# A nanobody interface with ribosomal protein S3AE

The target, ribosomal protein S3AE from Pseudomonadota: MLQALSFPIRKECPPGACTCNRELLLADPQADLRVLRLTREEEKRLIERIERVCSYAELLHVCERIQAQLGLTLKIAPGSNEVRTVRGLIIELEDRPGLCRKIRQSVPAAVRRCMDRHPEIVYAILDQHDLFRTG

The starting binder, a 120-residue nanobody: QVQLVESGGALVQPGGSLRLSCAASGFTFDDDFMSWYRQAPGKEREWVAAIDSFLDFISYEDSVKGRFTISRDDARNTVYLQMNSLKPEDTAVYYCARIEGVKKSSIDYWGQGTQVTVSS

Structure prediction before any mutation:
């Protein structure tokens, strides 16, 4: 039933109509359960951590930590339309079992709010992609 | 290369205290998720405490709450486990671990362990 874990996991979904299908993860002996660390309090702390980002380097670090500790990919890339503002960026949190819809929406929104306060992050992302893609 | 080295294990009487240390090398602490585990003779290894610097929280296994305190010193690249009010059932080899992996039981690295014995 429950798999052995190296850390505590959430026992219930956050309040509301969550359909994260955590039961399917717990039944699969090969599943990556790191996403289940996100209790309601940890989700709040994640949003707060993202909100404090003030530089491109720090944003890259946060993306790396989310992947390493939660097994989630936060994708940030220029869109196909070549719009050179935050509106032209694709910002998506990977959809997967165990991840509630609310946090999938809240994390990208927090990233966009961070970029509104620190537009130089947007410019750094766009310049980095132009350099590597055209190089 | 990542290395974790535990120290501070000893023989103590019930009710005593010990502080375990876990010195890390091969990486600098920066928003890491560090844990202590223990394994008693003939038993499976069990989680004891964790400190998550990325999400800024600390958690404990129920039987050690109020008696054990996990902490870290970034300047010394070291994690500590302060163990108070020790009981014979706390007797075990204690392991430090860095938890980063892609699977449910993926622990990036284990230390060698340090023996704690609580005996009258």
């Amino acid at each position: 039933m429950l798999q052995a874990l190296s850390f505590p996991i959430r026992k219930e979904c956050p309040p509301g109509a969550c359909t994260c299908n955590r039961e399917l993860l717990l039944a699969d002996p090969q599943a990556d359960l790191r996403v289940l660390r996100l209790t309601r309090e940890e989700e709040k702390r994640l949003i707060e951590r993202i909100e404090r980002v003030c530089s491109y380097a720090e944003l890259l670090h946060v993306c790396e930590r989310i992947q390493a500790q939660l097994g989630l990919t936060l994708k940030i890339a220029p869109g196909s339309n070549e719009v050179r503002t935050v509106r032209g960026l694709i910002i998506e949190l990977e959809d997967r079992p165990g991840l509630c819809r609310k946090i999938r929406q809240s994390v990208p929104a927090a990233v966009r709010r961070c970029m509104d306060r620190h537009p130089e992050i947007v410019y750094a992302i766009l310049d980095q992609h132009d350099l590597f893609r055209t190089g | 290369q990542v290395q974790l080295v535990e120290s501070g294990g000893a023989l103590v009487q019930p009710g005593g205290s010990l502080r375990l240390s876990c010195a890390a090398s091969g990486f600098t602490f920066d928003d890491d998720f560090m844990s202590w585990y223990r394994q008693a003779p003939g038993k499976e290894r069990e989680w004891v405490a964790a400190i998550d610097s990325f999400l800024d929280f600390i958690s404990y296994e129920d039987s050690v709450k109020g008696r054990f305190t996990i902490s870290r010193d970034d300047a010394r690249n070291t994690v500590y486990l302060q163990m108070n009010s020790l009981k014979p059932e706390d007797t075990a080899v204690y392991y430090c671990a860095r938890i980063e992996g892609v699977k449910k039981s993926s622990i990036d690295y284990w230390g060698q362990g340090t023996q704690v014995t609580v005996s009258s």

The site combines a loop near the target's N-terminus with helices that present Leu46, Val62 and Ile66 among charged residues, including Arg37, Glu42, Arg45, Arg49 and Arg65. The nanobody meets it with three loops, CDR1 to CDR3, and part of its framework.

All structures here are computer models, and the binding effects are predicted from them, not measured. Numbering is sequential along each chain, with no antibody scheme. Mutations are always in the binder, and each variant is compared with the parent sequence, the best design so far.

## CDR2 and the target's helices

If we introduce Leu55Ile, Phe57Glu and Glu100Leu, should we expect the binder to improve?

Prediction: No, expect a decline. Glu57 gains a salt bridge to target Arg45 but brings a negative charge close to target Glu42. Leu100 gives up a salt bridge to target Arg65, while Ile55 packs much as leucine does. Either charge change could be responsible.

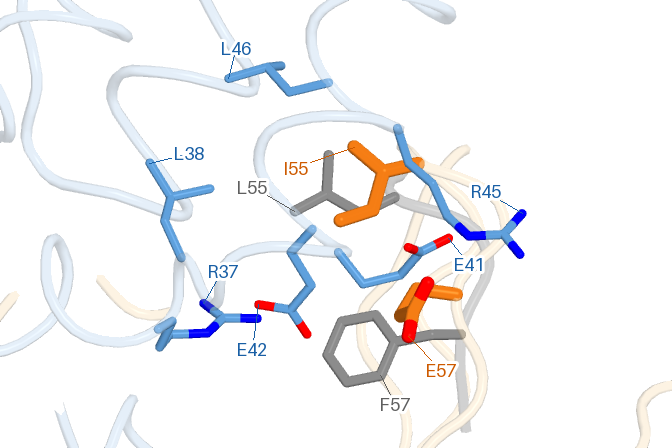
Leu55Ile and Phe57Glu near target Glu42, Arg45 and Leu46, with old side chains gray, new ones orange and target residues blue. Dashes in these pictures mark polar contacts in a single prediction; the text counts only contacts that most of the models share.

Can I order Phe57Asn with Ser105Thr without worrying about losing binding?

Prediction: Yes, binding should improve. Phe57 only rests against target Glu42, whereas Asn57 also hydrogen-bonds to it, and binder Asp30 gains a hydrogen bond to target His61. Position 105 has no lasting contact before or after. A smaller residue at 57 may suit this charged surface, though neither mutation is tested alone. Both enter the parent sequence.

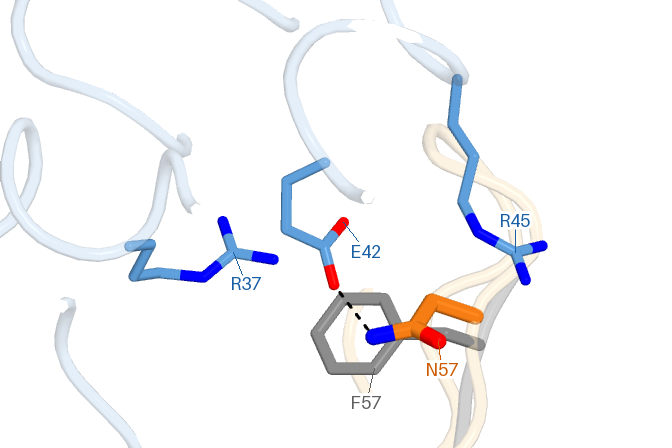
Phe57Asn beside target Arg37, Glu42 and Arg45.

Is Phe54Trp with Asn57Lys an upgrade?

Prediction: No, a large downgrade. Phe54 nestles among target Leu46, Arg49, Val62, Arg65, Ile66 and Gln69. Tryptophan loses target Val62 and reaches Leu70, and the binder shifts. The larger ring may fit poorly, but Lys57 could share the blame despite its new salt bridge to target Glu42.

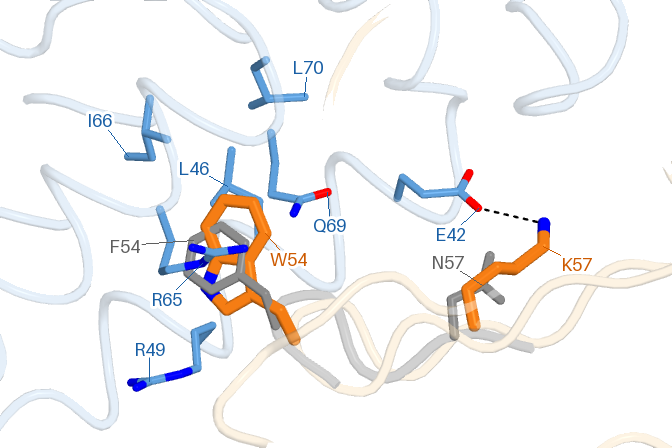
Phe54Trp and Asn57Lys with target Glu42, Leu46, Ile66 and Leu70.

How does binding shift, if at all, with Asp52Asn?

Prediction: It shifts upward. Asp52 forms a salt bridge with target Arg37 but also lies near target Glu42. Asparagine, similar in shape but neutral, hydrogen-bonds to target Gln69 instead. Relief from repulsion and the new bond plausibly outweigh the lost bridge. The mutation is kept.

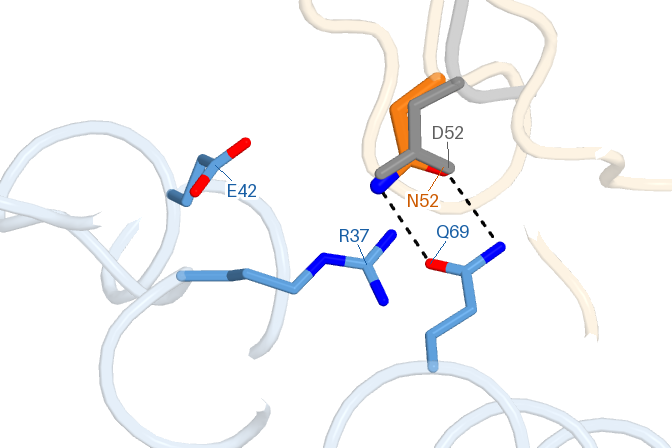
Asp52Asn among target Arg37, Glu42 and Gln69.

Does Leu55Ile alone raise, lower or preserve binding?

Prediction: It preserves it. Both isomers lie against target Glu42, Arg45 and Leu46, suggesting that either branching pattern fits. Binder Phe54 gains a backbone hydrogen bond to target Arg49 without evident benefit, and the parent sequence stays as it is.

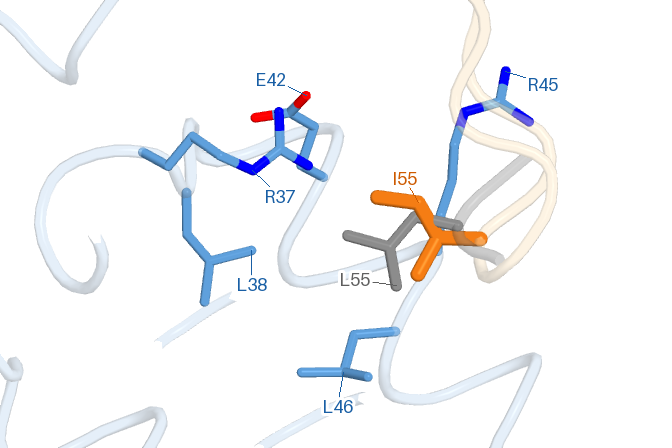
Leu55Ile against target Glu42, Arg45 and Leu46.

## CDR1, CDR3 and the central patch

Is it correct to say that Asp31Ala outperforms the parent sequence?

Prediction: No, it underperforms. Alanine keeps the backbone hydrogen bonds to target Arg65 and Gln69 but loses the carboxylate's salt bridge to target Arg49 and hydrogen bond to His61. A new bridge from binder Asp32 to target Arg65 apparently cannot make up for them.

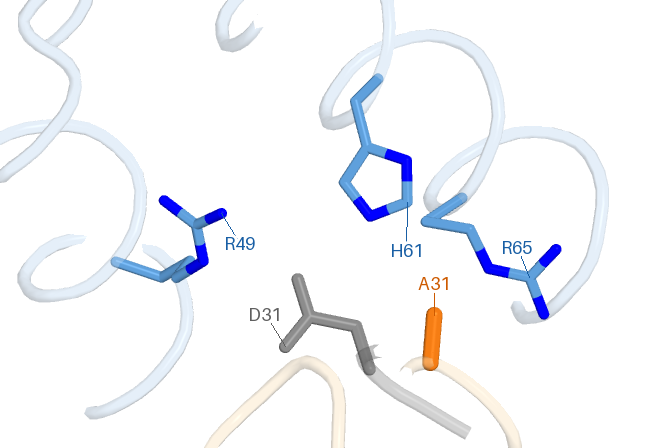
Asp31Ala beside target Arg49, His61 and Arg65.

Should we expect an improvement from Phe54Arg, Leu55Asp and Ile99His together?

Prediction: No, expect a steep decline. In the parent sequence, Phe54 and Leu55 both cover target Leu46, while Ile99 only grazes the target. The variant cannot be placed reliably, so its contacts are unknown. Putting charges on a largely nonpolar patch is a likely cause, since burying them means stripping away their water.

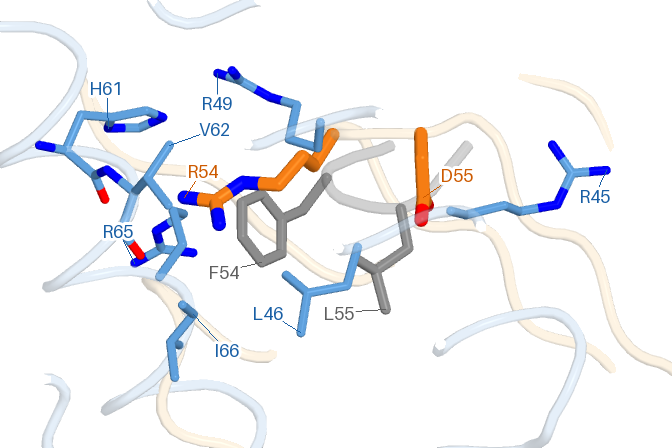
Phe54Arg and Leu55Asp, overlaid on the parent's pose, near target Arg45, Leu46, Val62 and Ile66.

Can I order Leu55Ile, Ile99Leu and Val102Lys together without risking binding?

Prediction: Yes, binding should improve. Ile55 keeps the same neighbours, Leu99 brushes target Arg37 and Gln69, and binder Phe54 again gains its backbone bond to target Arg49. Yet position 102 loses a backbone hydrogen bond to target Arg34, and binder Glu100 loses its bridge to target Arg65. Binder Arg98 no longer sits near that arginine, which may ease repulsion, but the contacts do not clearly explain the gain. Leu55Ile alone is neutral, so the other mutations probably contribute. All three are carried forward.

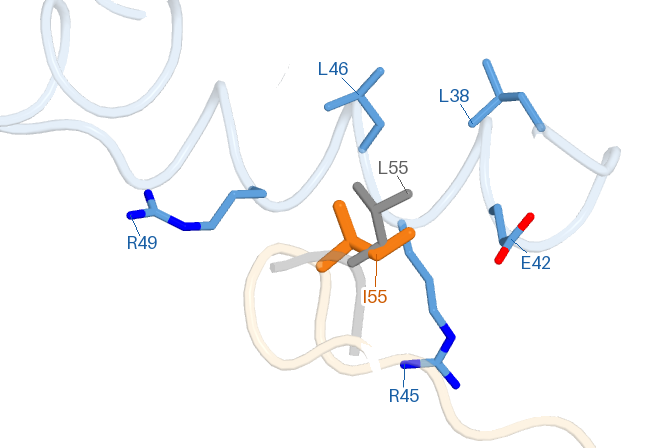
Leu55Ile with target Glu42, Arg45, Leu46 and Arg49.

Is Asn52Ser with Glu100Arg an upgrade?

Prediction: No, a severe downgrade. No dependable bound arrangement emerges. Serine may be too short to keep Asn52's hydrogen bond to target Gln69. Glu100 only skims target Ala68, but reversing its charge near an arginine-rich site could also be costly.

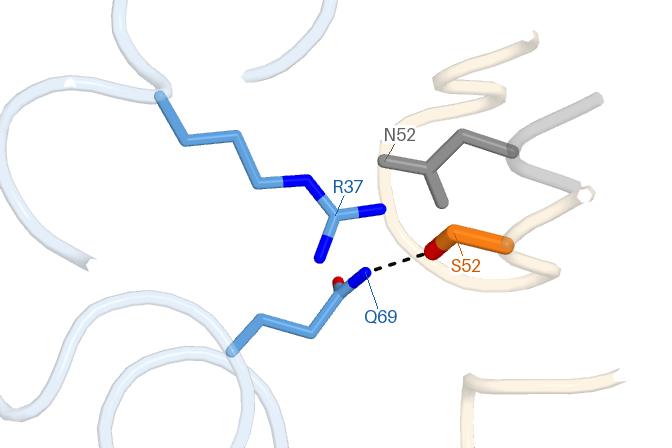
Asn52Ser near target Arg37 and Gln69.

Can you tell me how binding shifts with Asp31His, Ile55Tyr and Lys103Ala?

Prediction: It shifts downward. His31 loses aspartate's links to target Arg49, His61 and Arg65. Tyr55 adds a hydrogen bond to target Glu42, and position 103 remains peripheral. The binder also moves, breaking CDR3 backbone bonds to target Arg34 and Ser6. The decline echoes Asp31Ala, although tyrosine's bulk may contribute.

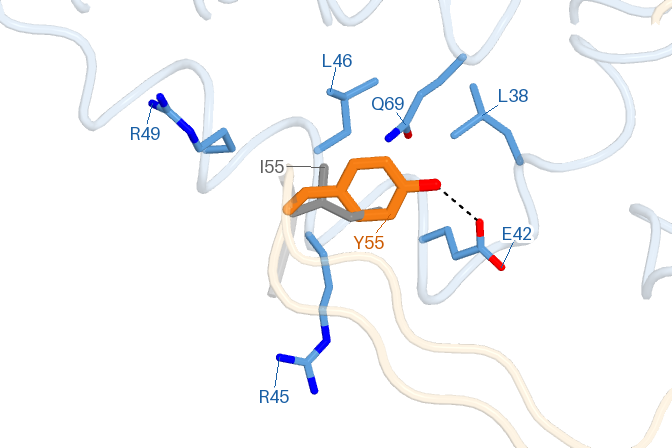
Ile55Tyr among target Glu42, Arg45, Leu46 and Arg49.

## Around target Arg37, Glu42 and Ser6

Does Phe33Leu raise, lower or preserve binding?

Prediction: It preserves it. Leucine leans on target Arg37 just as phenylalanine does, so this contact seems not to need an aromatic ring. The parent sequence retains Phe33.

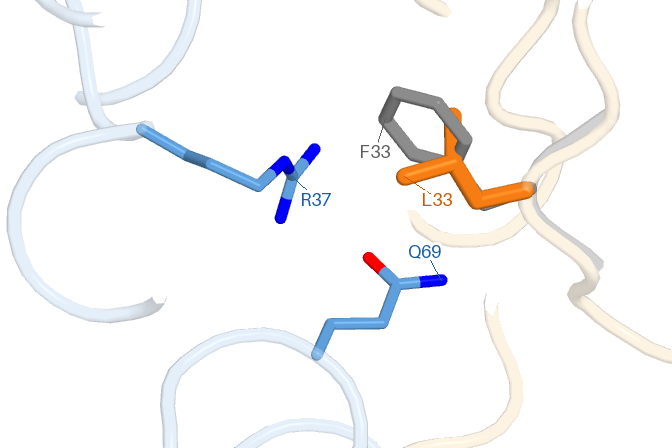
Phe33Leu beside target Arg37 and Gln69.

Is it fair to say that Asp30Ser with Asn57Val outperforms the parent sequence?

Prediction: No, performance is on par. Either residue at 30 makes only glancing contact with target His61 and Arg65. Val57 loses the hydrogen bond to target Glu42 but stays against it and Arg45. That bond therefore looks dispensable, and the earlier gain may owe more to removing the ring at 57. Neither mutation is kept.

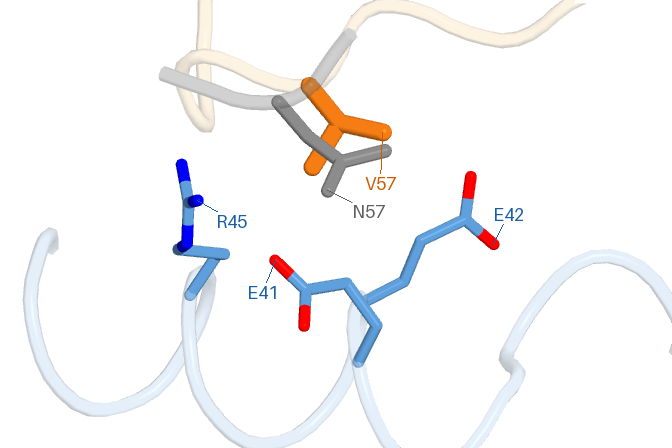
Asn57Val near target Glu41, Glu42 and Arg45.

If we introduce Asn57Ser and Ile107Pro, should the binder improve?

Prediction: No, expect no meaningful change. Ser57 keeps the hydrogen bond to target Glu42 but no longer rests on Arg45. Proline, which has no backbone NH, loses Ile107's backbone bond to target Ser6. These losses appear tolerable, and the parent sequence is unchanged.

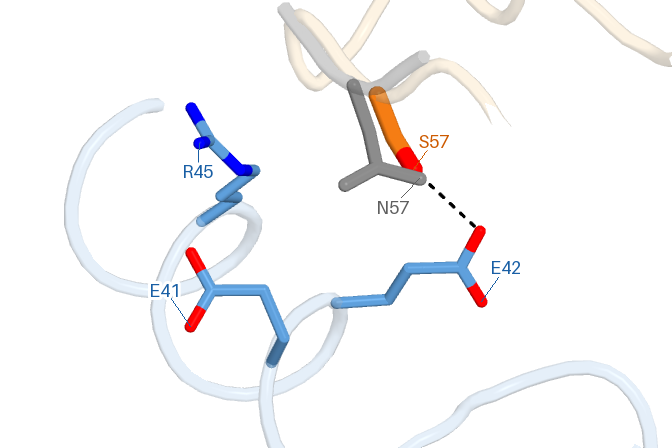
Asn57Ser near target Glu41, Glu42 and Arg45.

## Across the binding face

Can I order Phe33Ser with Asp56Tyr and count on keeping binding?

Prediction: No, binding likely drops sharply. Ser33 trades packing against target Arg37 for a hydrogen bond. Tyr56 lies against target Arg37 and Glu42, giving up aspartate's salt bridge to target Arg52 and backbone bond to Arg45. Binder Asp31 and Phe54 lose contacts too, suggesting that the disturbance spreads, though its source could be either mutation.

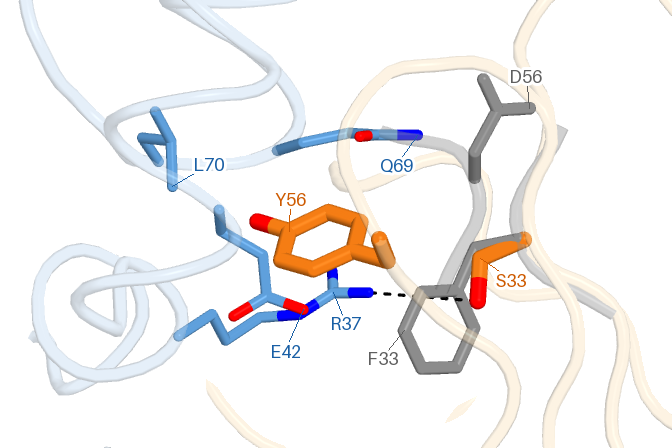
Asp56Tyr and Phe33Ser near target Arg37, Glu42 and Gln69, with the parent overlaid on the variant's pose.

Is the combination of Phe33Tyr, Lys104Leu and Ile107Pro an upgrade?

Prediction: No, a downgrade. Tyr33 stays on target Arg37 and adds Gln69. Leu104 touches target Leu33 but lacks Lys104's backbone bond to it, and binder positions 105 and 107 both lose backbone bonds to target Ser6. Since Pro107 is tolerated alongside Ser57, the wider loss of CDR3 backbone pairing may be what matters.

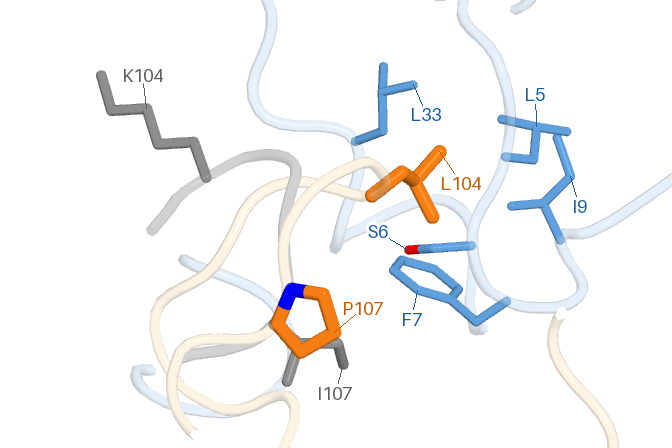
Lys104Leu and Ile107Pro near target Ser6, Phe7 and Leu33, with the parent overlaid on the variant's pose.

Which way does binding shift, if at all, with Phe54Lys and Ile55Leu?

Prediction: It shifts far downward. The variant finds no trustworthy placement on the target. Leucine at 55 is comparable to isoleucine in an earlier parent, so suspicion falls on Lys54. A flexible, charged chain is probably a poor substitute for a ring seated against target Leu46, Val62 and Ile66.

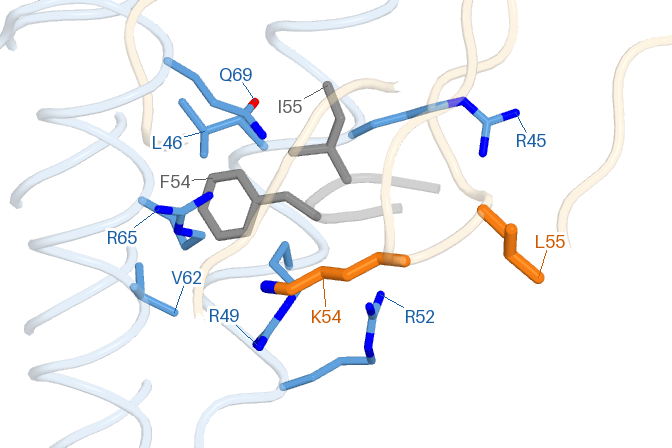
Phe54Lys and Ile55Leu, overlaid on the parent's pose, near target Leu46, Arg49, Val62 and Arg65.

## The whole interface

The best design carries Asp52Asn, Leu55Ile, Phe57Asn, Ile99Leu, Val102Lys and Ser105Thr, and is predicted to bind far better than the start.

Its sequence: QVQLVESGGALVQPGGSLRLSCAASGFTFDDDFMSWYRQAPGKEREWVAAINSFIDNISYEDSVKGRFTISRDDARNTVYLQMNSLKPEDTAVYYCARLEGKKKTSIDYWGQGTQVTVSS

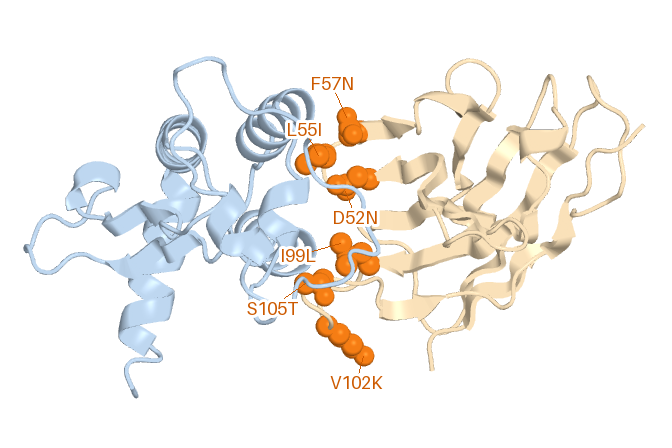
The final complex, with the target pale blue, the binder pale orange and side chains that differ from the start as orange spheres.

The predictions favor a nonpolar centre on the binder, with Phe54 against target Leu46, Val62 and Ile66, and isoleucine or leucine at 55. Around it, they favor acids that reach target arginines: Asp31 for Arg49 and, less certainly, Asp56 for Arg52. Near target Glu42 they prefer neutral side chains, with asparagine at 52 and a compact residue such as asparagine, serine or valine at 57. Binder position 33 accepts phenylalanine or leucine, while CDR3 appears to benefit from backbone pairing with target Ser6 and Leu33.

The changes to avoid are charge or extra bulk at 54, loss of the carboxylate at 31, acids beside target Glu42, and breaking several CDR3 backbone bonds at once. The preferences at 31 and 52 rest on single mutations, while the other warnings are inferred from combined changes.